# Minibinder mutations against a bacterial ASCH domain-containing protein

The target is a bacterial ASCH domain-containing protein.

Target sequence: MWNEFTGIFPEFKDKKFTSWYFCNTQDCANKLAELVLKKIKRGTTSLHYWYEKDREEIPREGEFSVITDWDGIAKCIIRNKKITLLPFRELSEELAYIEGEGDRSLEYWREVHLKYFSEELLKINLEFNEDMEIVFEEFETVFPN

Starting binder sequence: MKVSFKGDYVVLEYEGKKLEVKLPPNADRERVREVFLTDPRIRFMAREAVRFGTPMLVWGVDQ

Co-folded model of the target and the binder:
Amino acid sequence: MWNEFTGIFPEFKDKKFTSWYFCNTQDCANKLAELVLKKIKRGTTSLHYWYEKDREEIPREGEFSVITDWDGIAKCIIRNKKITLLPFRELSEELAYIEGEGDRSLEYWREVHLKYFSEELLKINLEFNEDMEIVFEEFETVFPN
Amino acid sequence: MKVSFKGDYVVLEYEGKKLEVKLPPNADRERVREVFLTDPRIRFMAREAVRFGTPMLVWGVDQ
């Protein structure tokens, strides 16, 4: 897939990329990859705490990823557009819609992410609170067109 | 993080925990090792996967 993409857009031939899938189950990974392919899902959220803990830089604008299904089969290519660091409580209806999961509502977004982040932090004896920062990555599907 | 190989799997070790991730067919093992050790996004995702036992598939290679 990357070689096909850069054959059409040779200006990107020397760009780095990463191949990965969303979620931690087959059904979720395949569903979210399809949403990205259809340009419905245009964002993803992670907890800033883990970047700090591991002393890693947050993602940057212009980074490419090949989104795969659960089996590692390339489905599409995305490029990061805008990276926003904000408190969890401040996530807007607009950004929830951009993330594009479920019914694309803020209520759905909050329910899923409260559960996910709380469960993660509990495994290391920490409590999630809504003042904790999230990293919101807004991206666009650039291939296939 | 430690990266090794076992059959059709890459084996990731971090903070005393281990995760085995199935390699795609014909994976370039040297490239897979390089990506898991040097790519900041892959390292971040791999550490999370090993820490919480969540499955992940990260290749850093064209499929």

All structures and binding changes here come from computational prediction, not from lab measurements.

## Design 1: p.Val61Met

Binder Val61 sits in a loop and only grazes target Ser19. With methionine there, the design ranks about level with the starting sequence, which remains the incumbent. The longer side chain has the same marginal contact, and although binder Leu57 now rests against target Trp70, no advantage follows.

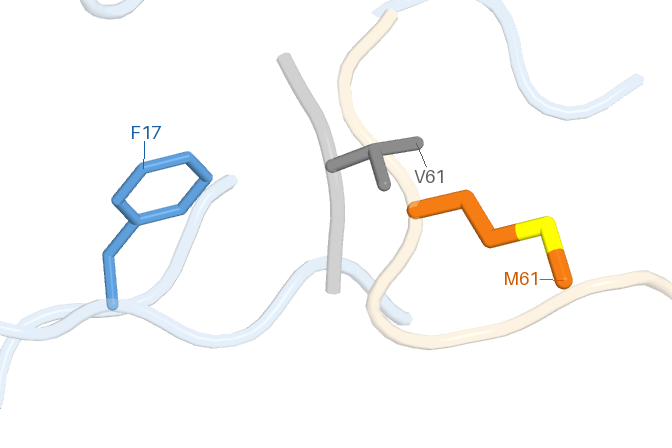
p.Val61Met near target Phe17, with the old side chain in gray, the new one in orange and the target in blue. In every panel, a dashed line is a polar contact in that particular model; the text goes by what most predictions agree on, which may be fewer bonds.

## Design 2: p.Arg51His

Arg51, on the binder's second helix, lies against target Trp50 and forms a salt bridge with target Asp54. Predicted binding is weaker with histidine, so arginine stays. The variant has no reliable pose to inspect, but a shorter, mostly neutral side chain would probably struggle to maintain that salt bridge.

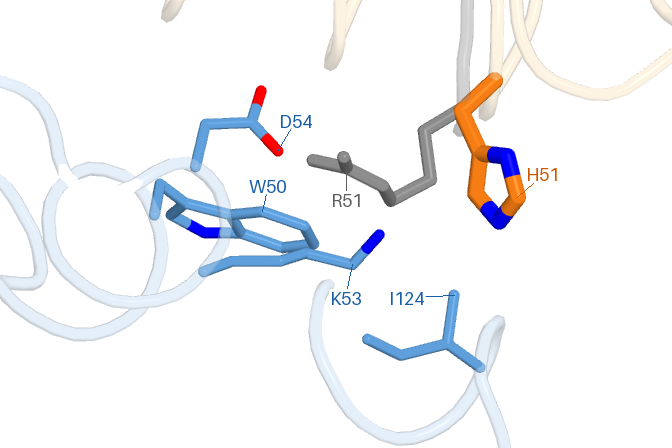
p.Arg51His with target Trp50, Lys53, Asp54 and Ile124.

## Design 3: p.Tyr9Phe

This mutation removes the hydroxyl from Tyr9, a residue on the binder's second strand with no consistent target contact. The ranking is essentially unchanged, and the incumbent stands. Phenylalanine does not engage the target either, as expected for a position away from the interface.

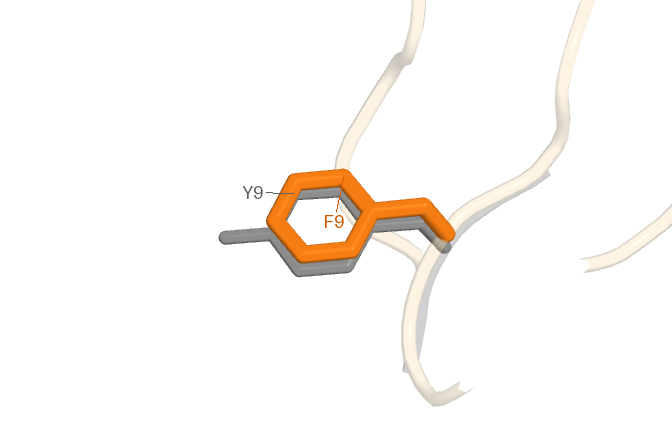
p.Tyr9Phe, with no target residue near enough to draw.

## Design 4: p.Phe44Val

Binder Phe44, in helix 2, rests against the aromatic target residues Trp50 and Tyr51. Valine is comparable by the score and is not adopted. It keeps both partners and also meets target Glu56, while nearby polar contacts rearrange. A smaller hydrophobic group seems sufficient here.

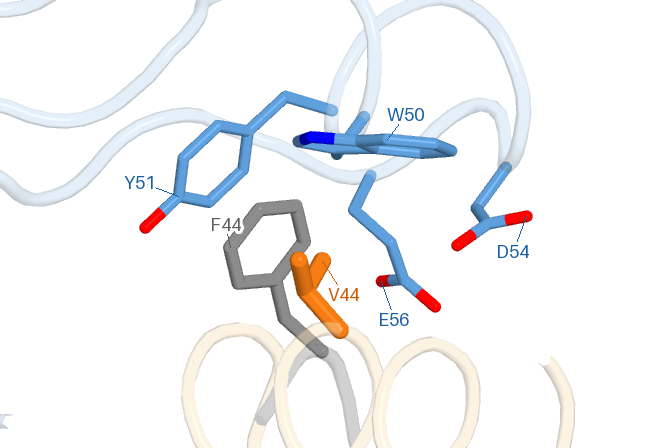
p.Phe44Val among target Trp50, Tyr51, Asp54 and Glu56.

## Design 5: p.Arg51Asp

Aspartate reverses the charge of binder Arg51, the helix residue that contacts target Trp50 and pairs with target Asp54. The design ranks worse and is set aside. Its placement on the target is uncertain, so the explanation is an inference: a short acid offers little surface to the tryptophan and could repel Asp54.

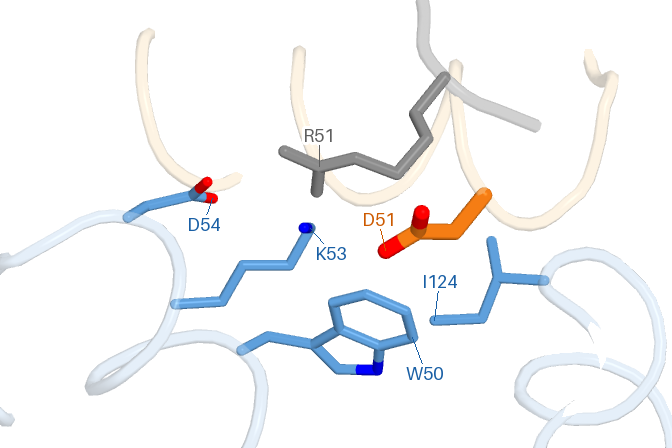
p.Arg51Asp laid onto the earlier design's pose, with target Trp50, Lys53, Asp54 and Ile124.

## Design 6: p.Val61Trp

Binder Val61, in light contact with target Ser19 from its loop, becomes tryptophan. Predicted binding hardly moves, so valine stays. Even this large ring only skims Ser19, suggesting that there is no pocket within reach for extra bulk to fill.

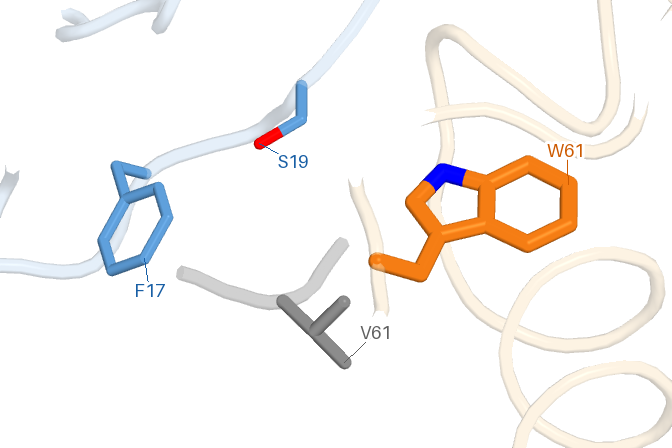
p.Val61Trp beside target Phe17 and Ser19.

## Design 7: p.Asp62Glu

Asp62, in the loop at the binder's C-terminal end, brushes target Phe17. Lengthening it to glutamate gives a similar rank and leaves the incumbent in place. Glu62 reaches target Trp2 and Asn3 as well as Phe17, but apparently too lightly to matter.

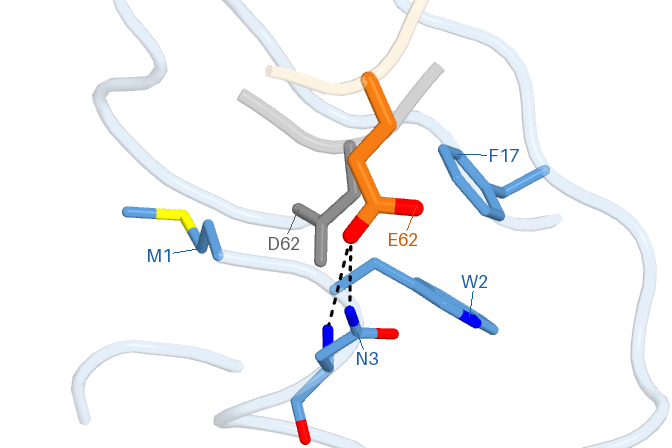
p.Asp62Glu with target Met1, Trp2, Asn3 and Phe17.

## Design 8: p.Glu48Gln

Binder Glu48, in helix 2, hydrogen bonds to target Tyr116 and lies close to another acid, target Glu120. The glutamine design ranks better and becomes the incumbent.

Gln48 hydrogen bonds to Glu120 in place of Tyr116 and settles against target Trp50. The likely reason for the gain is that an amide of nearly the same size removes the charge repulsion and can donate a hydrogen bond to the acid. Other contacts shift too: binder Met45 meets target Tyr21 and binder Leu57 meets target Trp70, while binder Arg47 loses its hydrogen bond to the backbone of target Asp54.

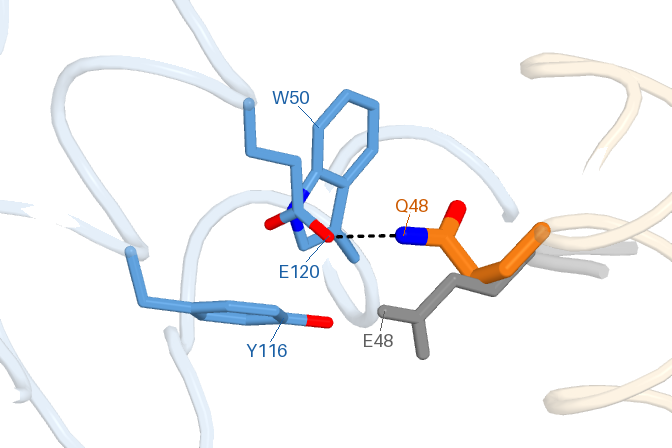
p.Glu48Gln with target Trp50, Tyr116 and Glu120.

## Design 9: p.Arg41Tyr

From helix 2, binder Arg41 lies against target Thr18, Trp20 and Pro59 and forms a salt bridge with target Glu137. Tyrosine is inferior by the score and is dropped. Its ring keeps Trp20 and Pro59 but loses Thr18 and the salt bridge. Aromatic packing apparently cannot replace arginine's combination of reach and positive charge.

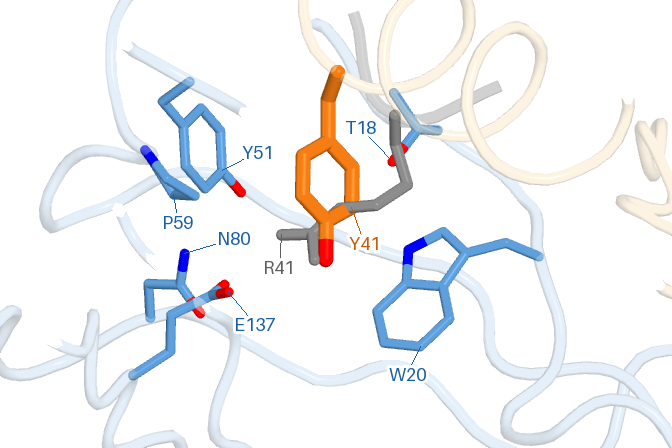
p.Arg41Tyr with target residues including Thr18, Trp20, Pro59 and Glu137.

## Design 10: p.Asp62Asn

In the incumbent, binder loop residue Asp62 has no persistent partner on the target. Neutralizing it to asparagine leaves predicted binding much the same, and aspartate stays. The amide finds no partner either, so charge seems unimportant here.

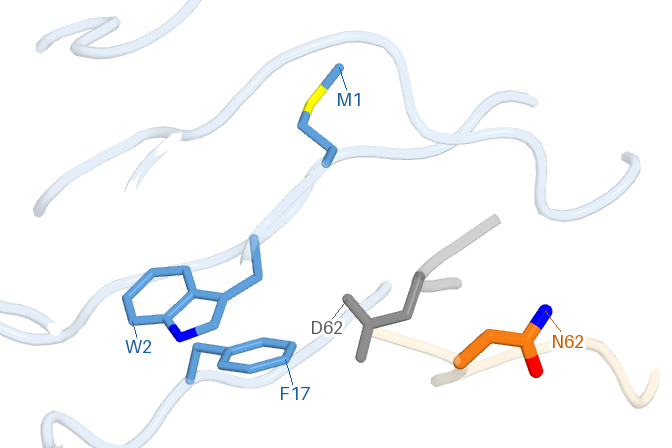
p.Asp62Asn near target Met1, Trp2 and Phe17.

## Design 11: p.Arg51Ala

Binder Arg51 now lies along target Trp50 and Lys53 while still pairing with target Asp54. Cut back to alanine, the design ranks far worse and is not kept. No dependable pose emerges. Like histidine and aspartate, alanine lacks the long, positively charged side chain, which probably anchors this part of the helix through both packing and ion pairing.

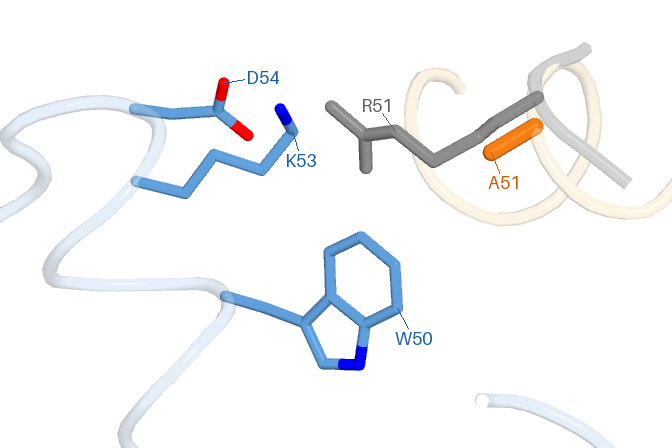
p.Arg51Ala with target Trp50, Lys53 and Asp54.

## Design 12: p.Thr54Glu

Binder Thr54, in the loop after helix 2, makes glancing contact with target Asn24. Glutamate ranks on a par with it, so the incumbent holds. The new side chain hydrogen bonds to Asn24, but that bond may do little more than replace bonds to water.

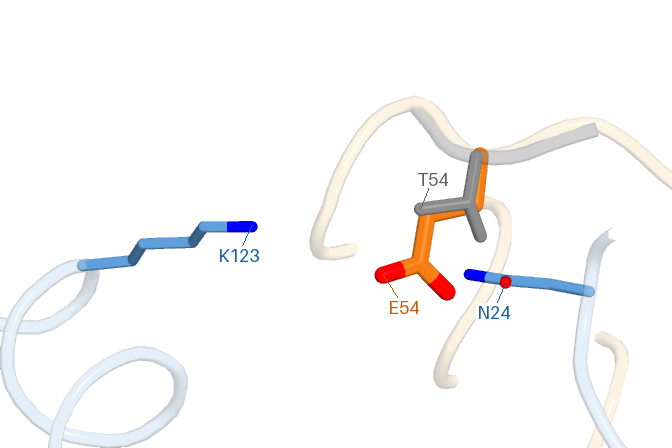
p.Thr54Glu with target Asn24 and Lys123.

## Design 13: p.Pro55Thr

In the same binder loop, Pro55 sits against target Trp70. The threonine design is predicted to bind worse, and proline is retained.

Thr55 leaves Trp70 and only grazes target Tyr21. Binder Met56 gains a backbone hydrogen bond to Tyr21, but binder Met45 loses its contact with that ring, and binder Gln48 loses its bond to target Glu120. Proline may therefore supply both a packing surface and a loop shape that supports contacts farther away.

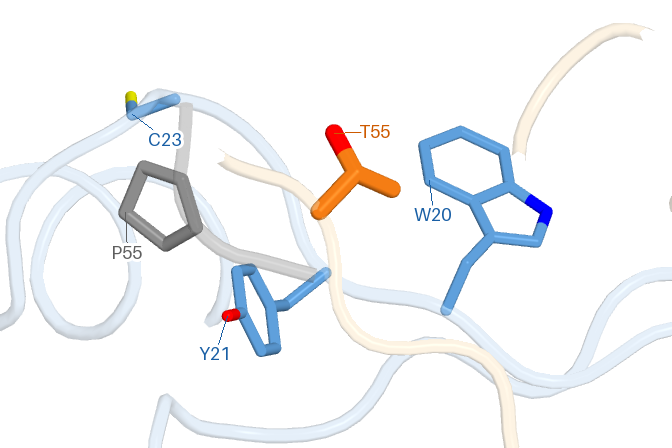
p.Pro55Thr with the old binder laid onto the new pose, showing target Trp20, Tyr21 and Cys23.

## Design 14: p.Phe44Tyr

This mutation adds a hydroxyl to binder Phe44, the helix residue facing target Trp50 and Tyr51. The rank is about equal, and phenylalanine stays. Tyr44 contacts the same rings without adding a hydrogen bond. Together with the valine result, this suggests a position that tolerates varied packing shapes.

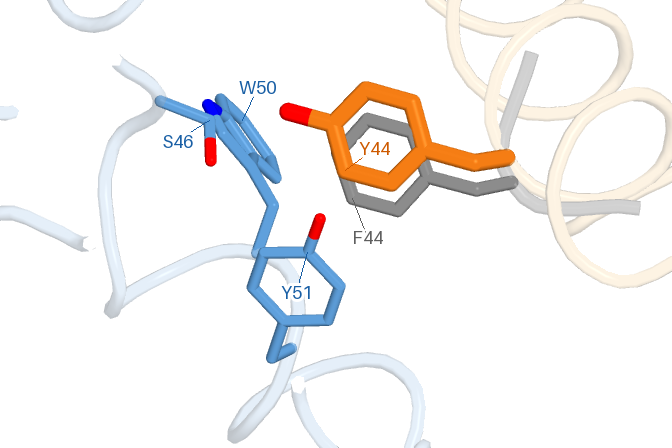
p.Phe44Tyr with target Ser46, Trp50 and Tyr51.

## Design 15: p.Tyr14Gln

Tyr14, on the binder's second strand, hydrogen bonds to target Asp54. Predicted binding is similar with glutamine, which is not carried forward. Gln14 has no lasting target contact, so the bond looks dispensable, perhaps because binder Arg51 already engages that acid.

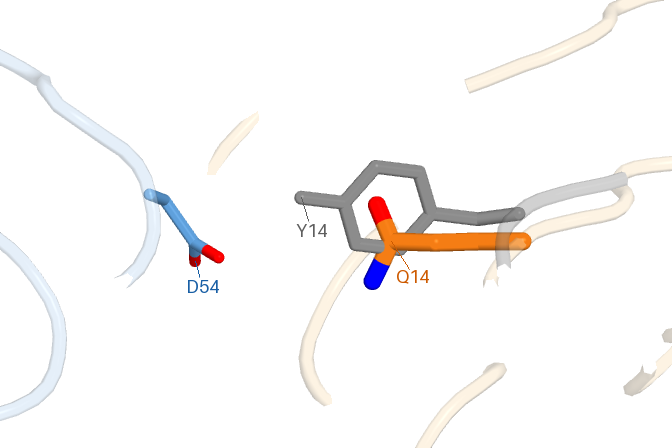
p.Tyr14Gln near target Asp54.

## Design 16: p.Leu57Arg

Binder loop residue Leu57 makes a backbone hydrogen bond to target Tyr21 and leans on target Trp70. Arginine is superior by the score, and this design, which also carries Gln48, becomes the incumbent.

Arg57 preserves both interactions, adds packing against Tyr21 and forms a salt bridge with target Asp71. Its hydrocarbon stem can lie against aromatic rings while its charged tip reaches an acid. Either the added packing or the charge could contribute, and this comparison does not separate them.

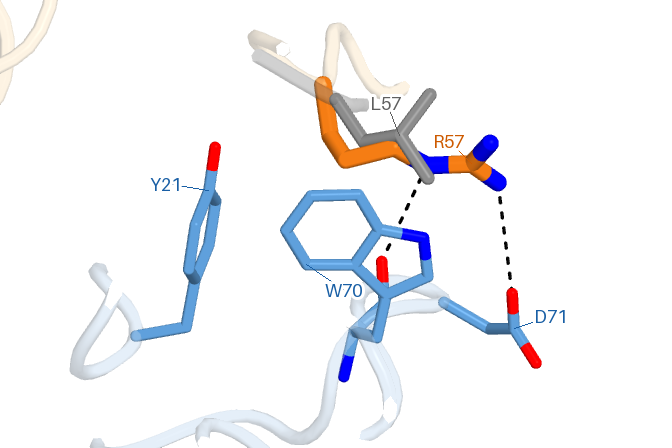
p.Leu57Arg with target Tyr21, Trp70 and Asp71.

## Design 17: p.Ile42Thr

Binder Ile42, in helix 2, only skims target Ser19 and Trp20 in the incumbent. The smaller, more polar threonine makes no appreciable difference to the rank, so isoleucine stays. Thr42 keeps a faint contact with Ser19, and binder Phe52 loses its packing against target Ile124. Position 42 appears peripheral.

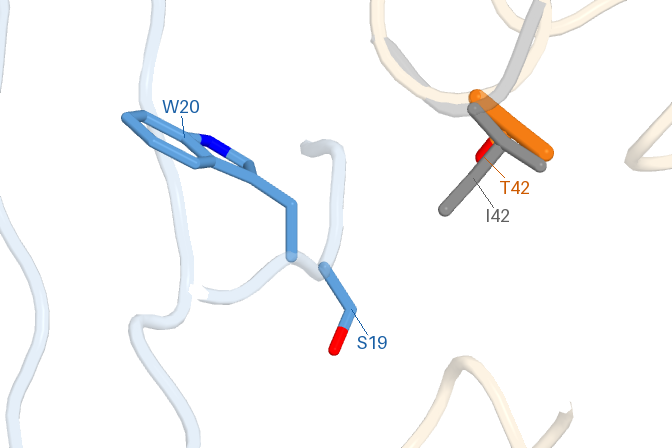
p.Ile42Thr beside target Ser19 and Trp20.

## Design 18: p.Trp59Pro

Binder loop residue Trp59 lies against target Asp71 and Gly72. Predicted binding is stronger with proline, which joins Gln48 and Arg57 in the new incumbent.

The proline only brushes target Ser19, Trp20 and Tyr21. Elsewhere, binder Met45 gains packing against Trp20, and binder Asp39 loses packing against target Thr18. These contacts do not clearly explain the gain. Proline may restrain the loop in a useful shape, or removing the bulky ring may let it settle more comfortably.

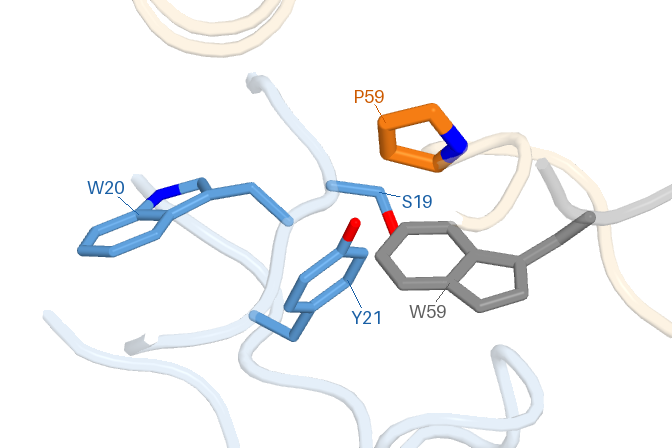
p.Trp59Pro with the old binder laid onto the new pose, showing target Ser19, Trp20 and Tyr21.

## Design 19: p.Arg57Val

Binder Arg57 holds its backbone hydrogen bond to target Tyr21, contacts target Trp70 and pairs with target Asp71. Valine ranks about the same, so the incumbent keeps arginine. Val57 gives up the salt bridge but retains the backbone bond and sits against both aromatic rings. At least with proline at binder position 59, the charge seems optional.

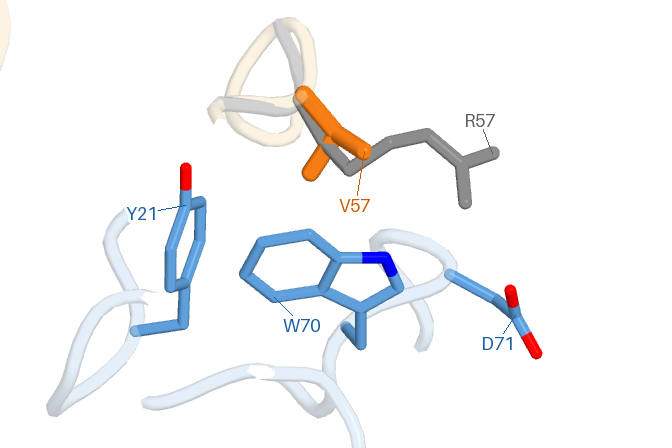
p.Arg57Val with target Tyr21, Trp70 and Asp71.

## The combination of p.Glu48Gln, p.Leu57Arg and p.Trp59Pro

Design 18 is the best overall. It ranks far better than the starting binder, and its interface is predicted with confidence.

Final binder sequence: MKVSFKGDYVVLEYEGKKLEVKLPPNADRERVREVFLTDPRIRFMARQAVRFGTPMRVPGVDQ

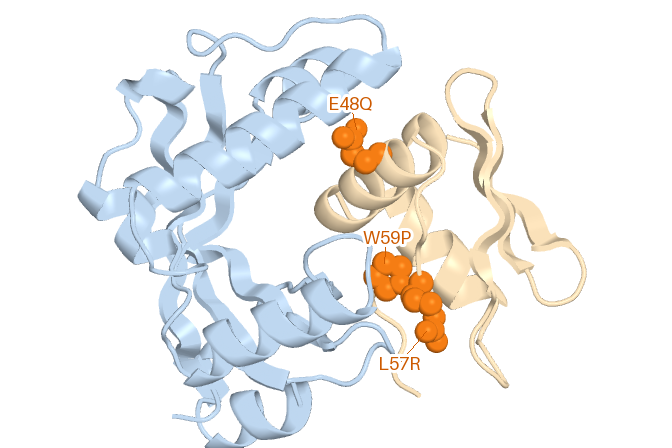
The whole final complex, with the target in pale blue, the binder in pale orange and the side chains that differ from the start as orange spheres.

## What this target wants from a binder

The predictions favor a helix that covers the target's aromatic residues while complementing the acids beside them. Arginine is preferred at binder position 51, against target Trp50 and Asp54, and at binder position 41, against target Trp20 and Glu137. At binder position 48, a neutral amide suits target Glu120 better than an acid does. Binder position 44 accepts phenylalanine, tyrosine or valine. Binder Arg43 and Arg47 pair with target Glu56, and binder Met45 and Phe52 add packing, though no mutation tests their importance.

In the binder's following loop, the predictions favor proline at 55 and 59. Position 57 does well with arginine or valine, each keeping the backbone bond to target Tyr21 and the packing against target Trp70. The substitutions tried at binder positions 9, 14, 42, 54, 61 and 62 make little difference.

The things to avoid in the binder, by these predictions, are replacing Arg51 or Arg41, giving up Pro55, restoring tryptophan at 59, and placing an acid next to target Glu120.